The target was the ribosomal protein L7Ae/L30e/S12e/Gadd45 from Thermohalobacteraceae.

Target sequence: MKRIYSMLGLGRKAGFIETGGTACELSIKKKKCNLLIIAINASQNTKDKFMSLCKRYKIKYILFGDKELLGKSTGKESISIIAITDKQFTESLIKKLST

Starting binder sequence: DEEELEITIEMLKVMLKRMDSWIDEVEKLEKSGKLKKSKAKISSSSLKKIKKEMEKMFKKVLKDPSEELIDKFISFFAKHRKKIKKDLDEIKNQ

Co-folded model of the target and the binder:
């Protein structure tokens, strides 16, 4: 959905997200991550790692989007993992995903 | 592109609401005395001034939703967010 990709782009500019495996892993471990987005076409290795990490630290995750589109919306070529680090932005994203 | 503008306006409102949350949090810290024991210089009055400036920018965006005005709003918020988060983290690490 183009609407969600647009929100992610604005969220990155506002400082509400982290991208990249190392930054996302740190945000999960430090309990700064409110929601993890895993690209549907992320590698199984990536999915297994981050689903397990989210379960361990009790972080919500969703499978959403394509890693090339997630990358483009947030200023990168390709991104498999995005951590949302603002509660109110998370609530806005979840609301739009439900419609 | 009415949908893209609607999304943008909603996101600017999220940033304003985040300021309200920080103002409330800092007010509680001021009343409990925890702020006086920290090295952080954050205050609820300084956050209210930042929010008031954001409200002025928001009104300008509503009147003329140009890319320049929208980017100015977001950049202003992101700059202050970084400093606010640093100060709040310092208070929590005491």
């Amino acid at each position: 959905m183009k609407r969600i990709y647009s929100m992610l782009g604005l969220g990155r500019k506002a400082g509400f997200i982290e991208t990249g495996g190392t930054a996302c892993e740190l945000s999960i471990k430090k309990k700064k991550c409110n929601l993890l987005i895993i690209a549907i076409n992320a590698s199984q290795n990536t999915k297994d790692k981050f689903m397990s990490l989210c379960k361990r630290y009790k972080i919500k995750y969703i499978l959403f989007g394509d890693k090339e589109l997630l990358g483009k919306s947030t200023g990168k070529e390709s991104i498999s993992i995005i951590a949302i680090t603002d509660k109110q932005f998370t609530e806005s994203l979840i609301k739009k995903l439900s419609t | 592109d009415e949908e893209e503008l609607e999304i943008t306006i909603e996101m600017l409102k999220v940033m304003l609401k985040r300021m309200d949350s920080w103002i409330d949090e800092v007010e509680k810290l001021e009343k409990s005395g925890k702020l006086k024991k920290s090295k952080a210089k954050i205050s609820s009055s300084s956050l209210k001034k930042i929010k008031k400036e954001m409200e002025k920018m928001f009104k300008k965006v509503l009147k003329d939703p140009s890319e320049e005005l929208i980017d100015k709003f977001i950049s202003f918020f992101a700059k202050h967010r970084k400093k606010i988060k640093k100060d709040l983290d310092e208070i929590k690490n005491q």

All structures and mutational effects described here were computed, and none was measured by experiment.

## Mutant 1: I7K

Mutating the binder by I7K was predicted to make it bind far less strongly than the template, the best design so far and at this stage the starting sequence. I7, in helix 1, had packed against target R3 and S6, whereas the mutant could not be placed reliably on the target. Lysine probably gave up that nonpolar packing while bringing a positive charge close to R3.

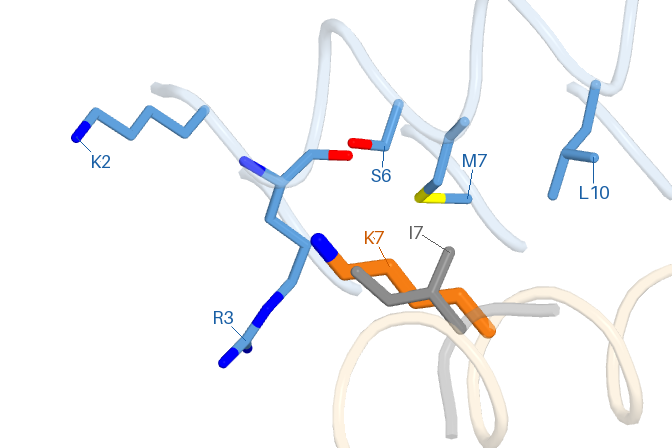
The I7K site near target R3, S6, M7 and L10, with the old side chain in gray, the new one in orange and target residues in blue. Each close-up shows one of several predicted models, with close polar atoms joined by dashes; the description keeps to bonds found in a majority of the models.

## Mutant 2: I74T and F77H

Together, I74T and F77H likely disfavored complex formation by a wide margin. In helix 3 of the template, I74 rested on target K13 and A14, and F77 on A14 and F16. No dependable complex emerged for the mutant. Both replacements were smaller and more polar, and so presumably covered this largely nonpolar patch poorly, although their effects could not be separated.

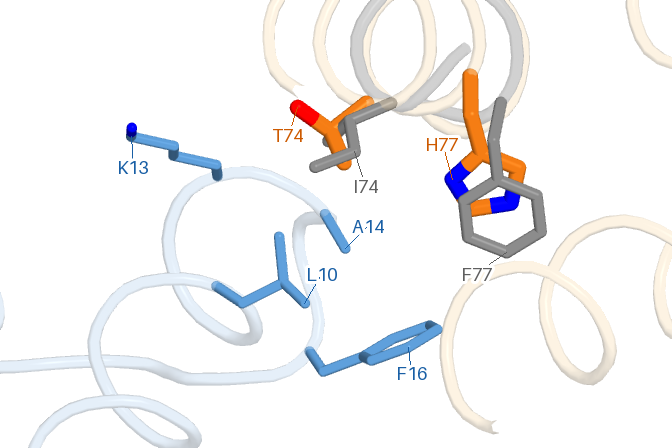
I74T and F77H beside target L10, K13, A14 and F16.

## Mutant 3: E3L

The binder bearing E3L underperformed the template in the predictions. Glutamate and leucine alike only grazed target R3 from helix 1, and a hydrogen bond elsewhere, from binder S21 to target Q88, disappeared. Removing a negative charge near the arginine may have cost some attraction, but the direct contacts explained little.

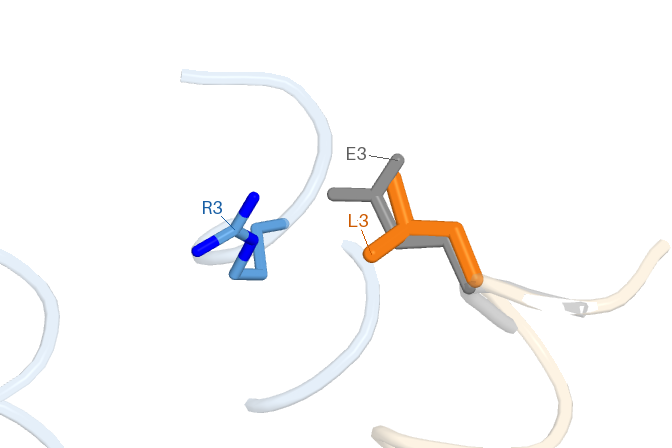
E3L next to target R3.

## Mutant 4: R81Y and K92R

Once R81Y and K92R were introduced, the modelled interaction strengthened, and this mutant became the template. In helix 3, R81 had packed on target G15 and F16 and hydrogen-bonded to the G15 backbone. Y81 kept the packing, extended it to D86 and hydrogen-bonded to that aspartate instead. Elsewhere, binder M11 reached target F16 and binder K85 formed a hydrogen bond with target T85, while the S21 bond to Q88 was lost.

Neither lysine nor arginine at binder position 92 touched the target steadily. The tyrosine, offering both a flat ring and a hydrogen-bond donor, was thus the likelier source of the gain, though it was not tested alone.

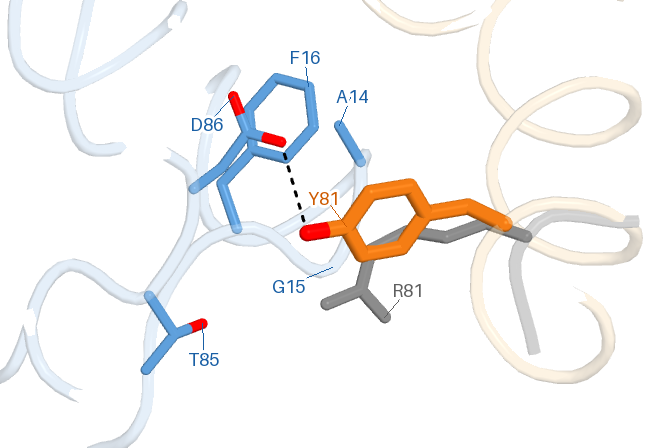
R81Y among target A14, G15, F16, T85 and D86.

## Mutant 5: E4S

For predicted binding, E4S was essentially neutral, and the template was retained. E4, in helix 1, had hydrogen-bonded to target S6, while the shorter serine made no lasting contact. The bond apparently contributed little, as is common when water can satisfy both polar partners equally well.

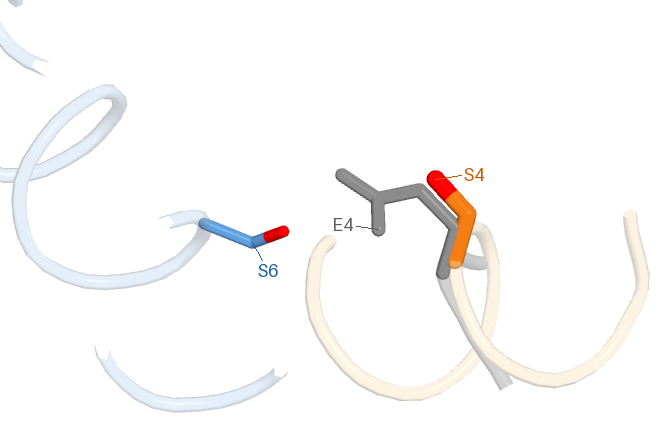
E4S near target S6.

## Mutant 6: E4R and I74S

With E4R and I74S, the binder was expected to hold the target much less strongly. The template's E4 bond to target S6 and its I74 packing on target K13 gave way to an uncertain binding arrangement. Since position 4 had tolerated serine, the loss of nonpolar bulk at 74 was a plausible cause. However, arginine at 4 also reversed a charge near the target's basic N-terminus and could have contributed.

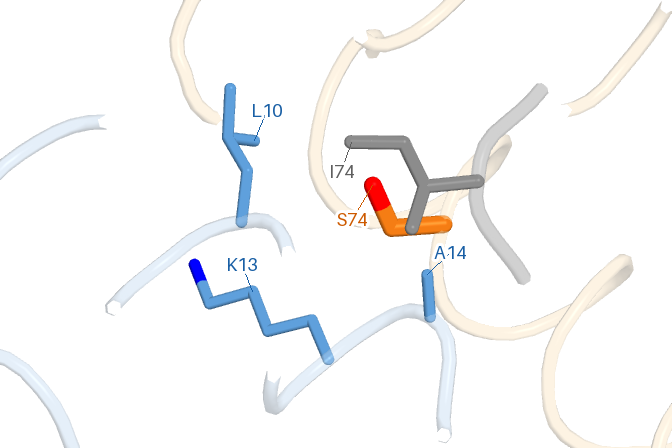
I74S, one of this mutant's two changes, beside target L10, K13 and A14.

## Mutant 7: T8I and Y81E

The combination of T8I and Y81E likely hindered complex formation severely, and it left the binder without a trustworthy position on the target. T8, in helix 1, had only brushed target L10, whereas Y81 had engaged G15, F16 and D86. Glutamate removed the ring and would have set a negative charge beside D86. That seemed the more probable explanation, although a role for T8I could not be excluded.

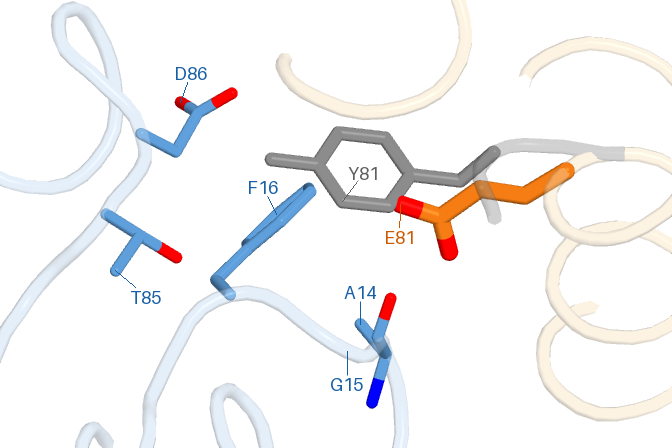
Y81E, one mutation of the pair, with target A14, G15, F16, T85 and D86.

## Mutant 8: E10M and A78V

The binder carrying E10M and A78V fell far short of the template in the calculations. In helix 1, E10 had formed a salt bridge with target K96, which methionine exchanged for packing on M7 and K96. In helix 3, A78 had sat against target A14, but the larger valine made only glancing contact with K13 and A14. The hydrogen bonds from binder Y81 to target D86 and from binder K85 to target T85 also vanished. The branched valine may have pushed helix 3 out of place, the missing charge pair may have mattered, or both.

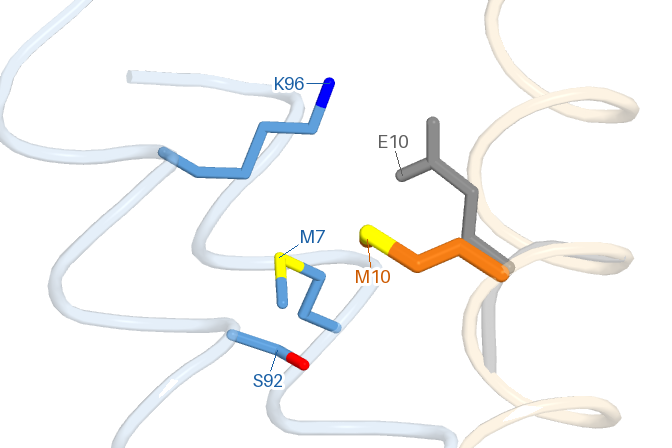
E10M, which accompanied A78V, near target M7, S92 and K96.

## Mutant 9: Y81F

When Y81F was introduced, the predicted interaction weakened sharply. Phenylalanine still packed on target G15 and F16 but lost both the packing and the hydrogen bond with D86. Hydrogen bonds to target Q88 also rearranged, with binder R18 trading its bond for one involving the backbone and binder S21 regaining its own. Because this mutation removed only a hydroxyl group, it suggested that a ring was not enough at position 81. A hydrogen-bond donor, which both tyrosine and the original arginine supplied, appeared to be important.

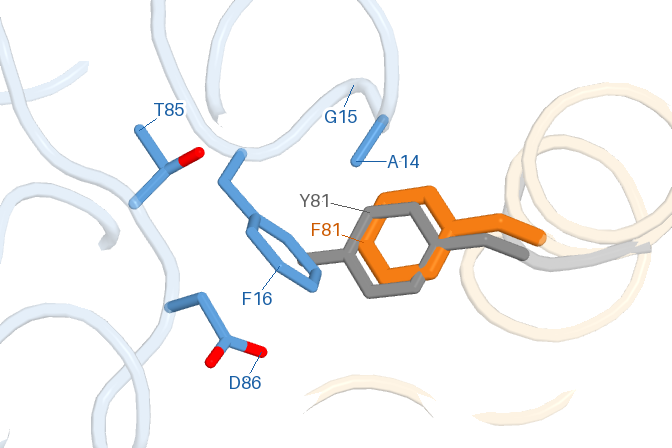
Y81F against target A14, G15, F16, T85 and D86.

## Mutant 10: F77Y and D89F

For modelled binding, F77Y with D89F was highly detrimental. In helix 3 of the template, F77 lay on target A14 and F16, and D89 formed a salt bridge with target K32. The mutant yielded no convincing bound structure. Tyrosine may have forced a hydroxyl into a nonpolar site, and phenylalanine at 89 could not pair with the lysine, so either mutation could have been responsible.

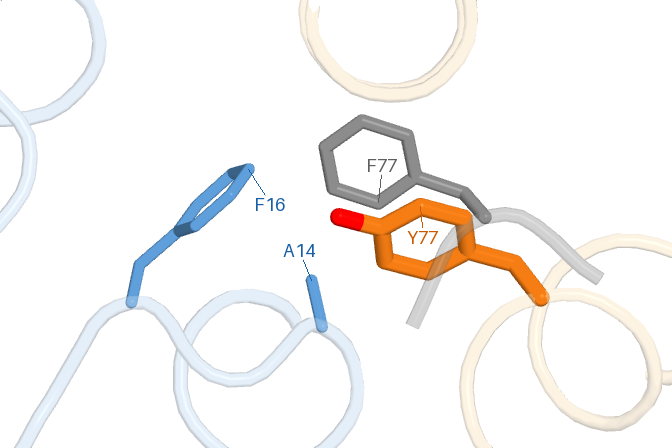
F77Y, the partner of D89F, beside target A14 and F16.

## Mutant 11: I74Y

Changing the binder by I74Y was predicted to make it bind far less tightly. Isoleucine had packed against target K13, but with tyrosine the docking became unreliable. The large ring probably did not fit. Taken with the threonine and serine variants, each of which carried a second mutation, this result suggested a preference for a medium-sized nonpolar side chain.

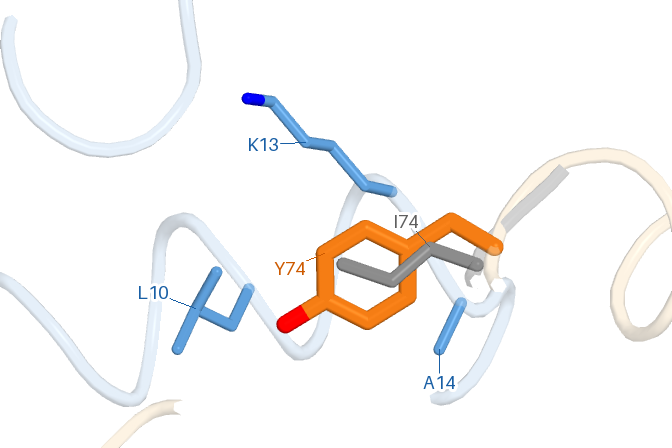
I74Y near target L10, K13 and A14.

## Mutant 12: R18S

R18S likely favored complex formation, and it was carried forward into the new template. R18, in helix 1, had formed a salt bridge with target D86 and a hydrogen bond with Q88. Serine hydrogen-bonded to D86 and packed against F16, while the bond from binder K85 to target T85 was lost. A short side chain may have satisfied D86 without the cost of immobilizing and desolvating a long, charged one. A salt bridge was therefore not necessarily the best use of a position facing an acidic residue.

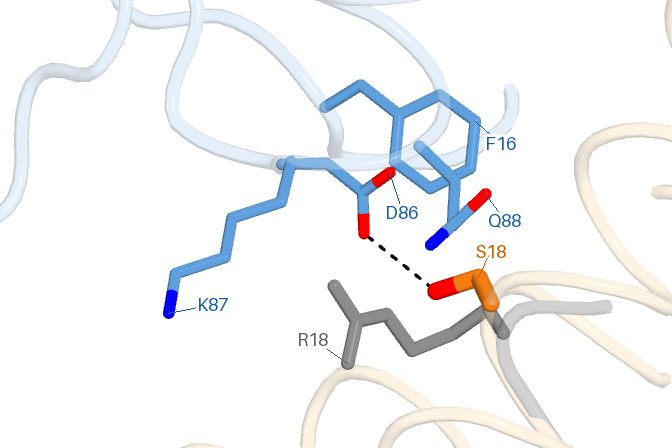
R18S with target F16, D86, K87 and Q88.

## Mutant 13: I7L and S21A

In the predictions, the binder bearing I7L and S21A performed much like the template, which was kept. Leucine packed on target R3 and M7, where isoleucine had packed on R3 and S6. At position 21 in helix 1, both serine and alanine made only marginal contact with target Q88. A salt bridge present in this template, between binder E3 and target R3, was lost. Unlike lysine, leucine preserved the nonpolar character of position 7, which probably explained the tolerance.

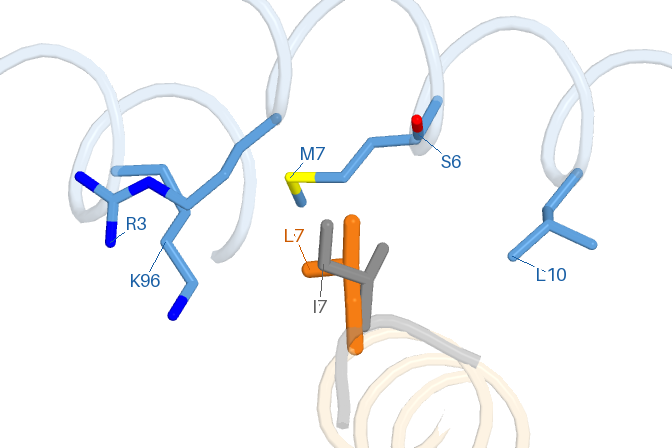
I7L, here paired with S21A, among target R3, S6, M7, L10 and K96.

## Mutant 14: I7L and K36E

After I7L and K36E were introduced, the computed interaction persisted nearly unaltered. Leucine again exchanged target S6 for M7 while staying on R3, and binder S21 gained a hydrogen bond to target Q88. Binder position 36 lay in a loop and had no stable target contact with either charge, so the reversal presumably went unfelt.

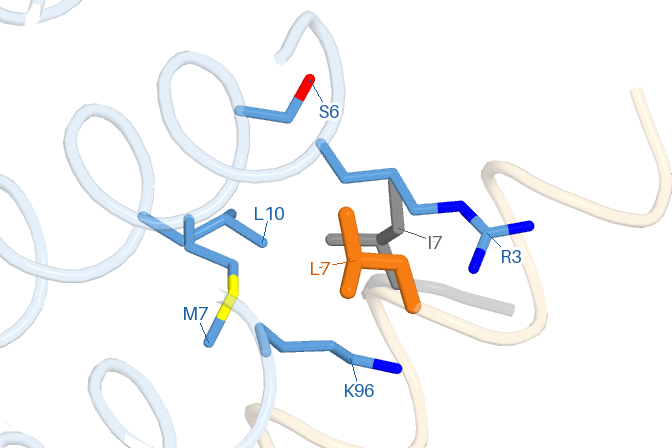
I7L, from the mutant also carrying K36E, near target R3, S6, M7, L10 and K96.

## Mutant 15: I7L and D64N

For expected affinity, I7L with D64N was about neutral. L7 made the same shift toward target M7, and binder loop position 64 stayed clear of the target as either aspartate or asparagine. Similar results with different partner mutations suggested that leucine and isoleucine were interchangeable at position 7.

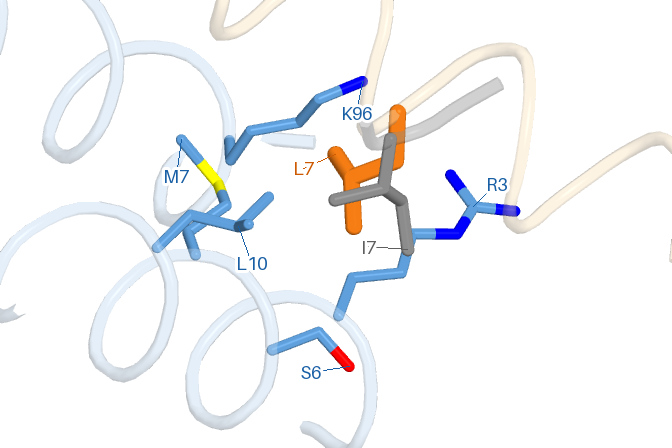
I7L, combined here with D64N, beside target R3, S6, M7, L10 and K96.

## Mutant 16: K17A and S45D

With K17A and S45D, the binder was predicted to bind about as strongly as the template. Alanine at position 17 in helix 1 still packed on target Q88, implying that this contact needed neither the length nor the charge of lysine. Position 45, in helix 2, made no consistent target contact before or after.

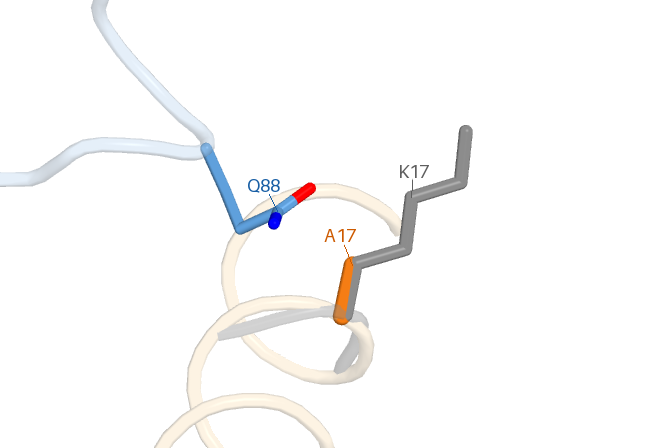
K17A next to target Q88.

## Mutant 17: E4M and I7L

E4M and I7L likely left complex formation largely unaffected, and neither was retained. Methionine replaced the hydrogen bond to target S6 with packing on the same residue, while leucine once more lay on R3 and M7 rather than R3 and S6. Binder S21 gained its bond to target Q88, and binder M11 lost contact with target F16. As with E4S, the hydrogen bond from position 4 seemed dispensable.

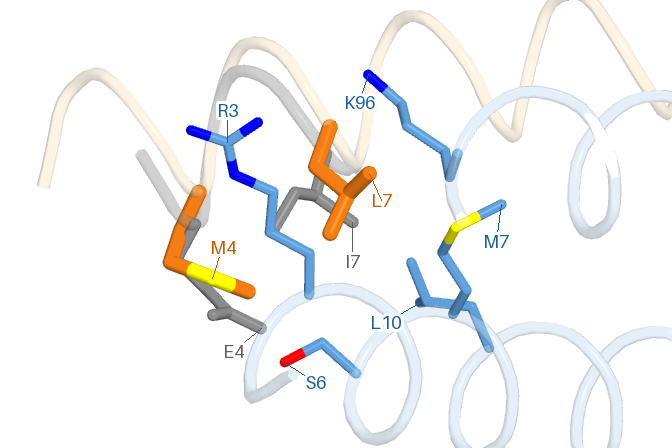
I7L and E4M with target R3, S6, M7, L10 and K96.

## The final design

The best design was mutant 12, which combined R18S, R81Y and K92R. Its interface was modelled with confidence, and its predicted binding was far better than that of the starting binder.

Final binder sequence: DEEELEITIEMLKVMLKSMDSWIDEVEKLEKSGKLKKSKAKISSSSLKKIKKEMEKMFKKVLKDPSEELIDKFISFFAKHYKKIKKDLDEIRNQ

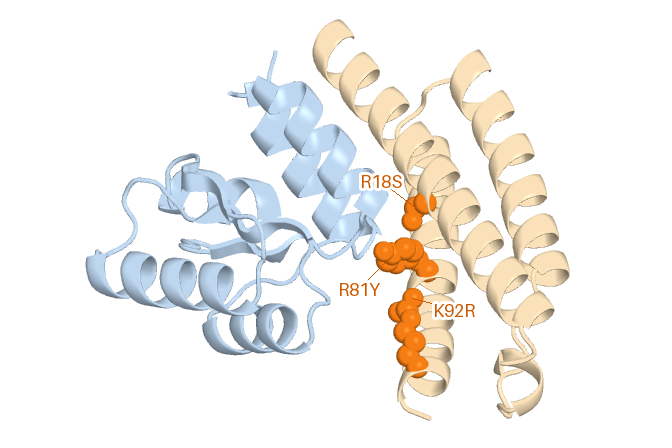
The final complex, with the target in pale blue, the binder in pale orange and the side chains that differ from the start as orange spheres.

## What the predictions favored

The predictions favored nonpolar coverage of the target by binder helices 1 and 3. Binder M11, V14 and M15, which were never mutated, together covered target M7, L10, A14, F16, Q88 and F89. Alongside them, the preferred residues were isoleucine or leucine at position 7, isoleucine at 74, phenylalanine at 77 and alanine at 78, although the evidence for the last two came only from double mutants. Target D86 was best served by uncharged hydrogen-bond donors, serine at 18 and tyrosine at 81.

The predictions argued against lysine at 7, a bulky ring or small polar residue at 74, and any loss of the donor at 81. They also supported keeping the acidic binder residues E3, E10 and D89 opposite target R3, K96 and K32, though only E3 was tested alone. Binder positions 4, 17, 21, 36, 45 and 64 accepted substitutions with little predicted effect, with arginine at 4 remaining in doubt.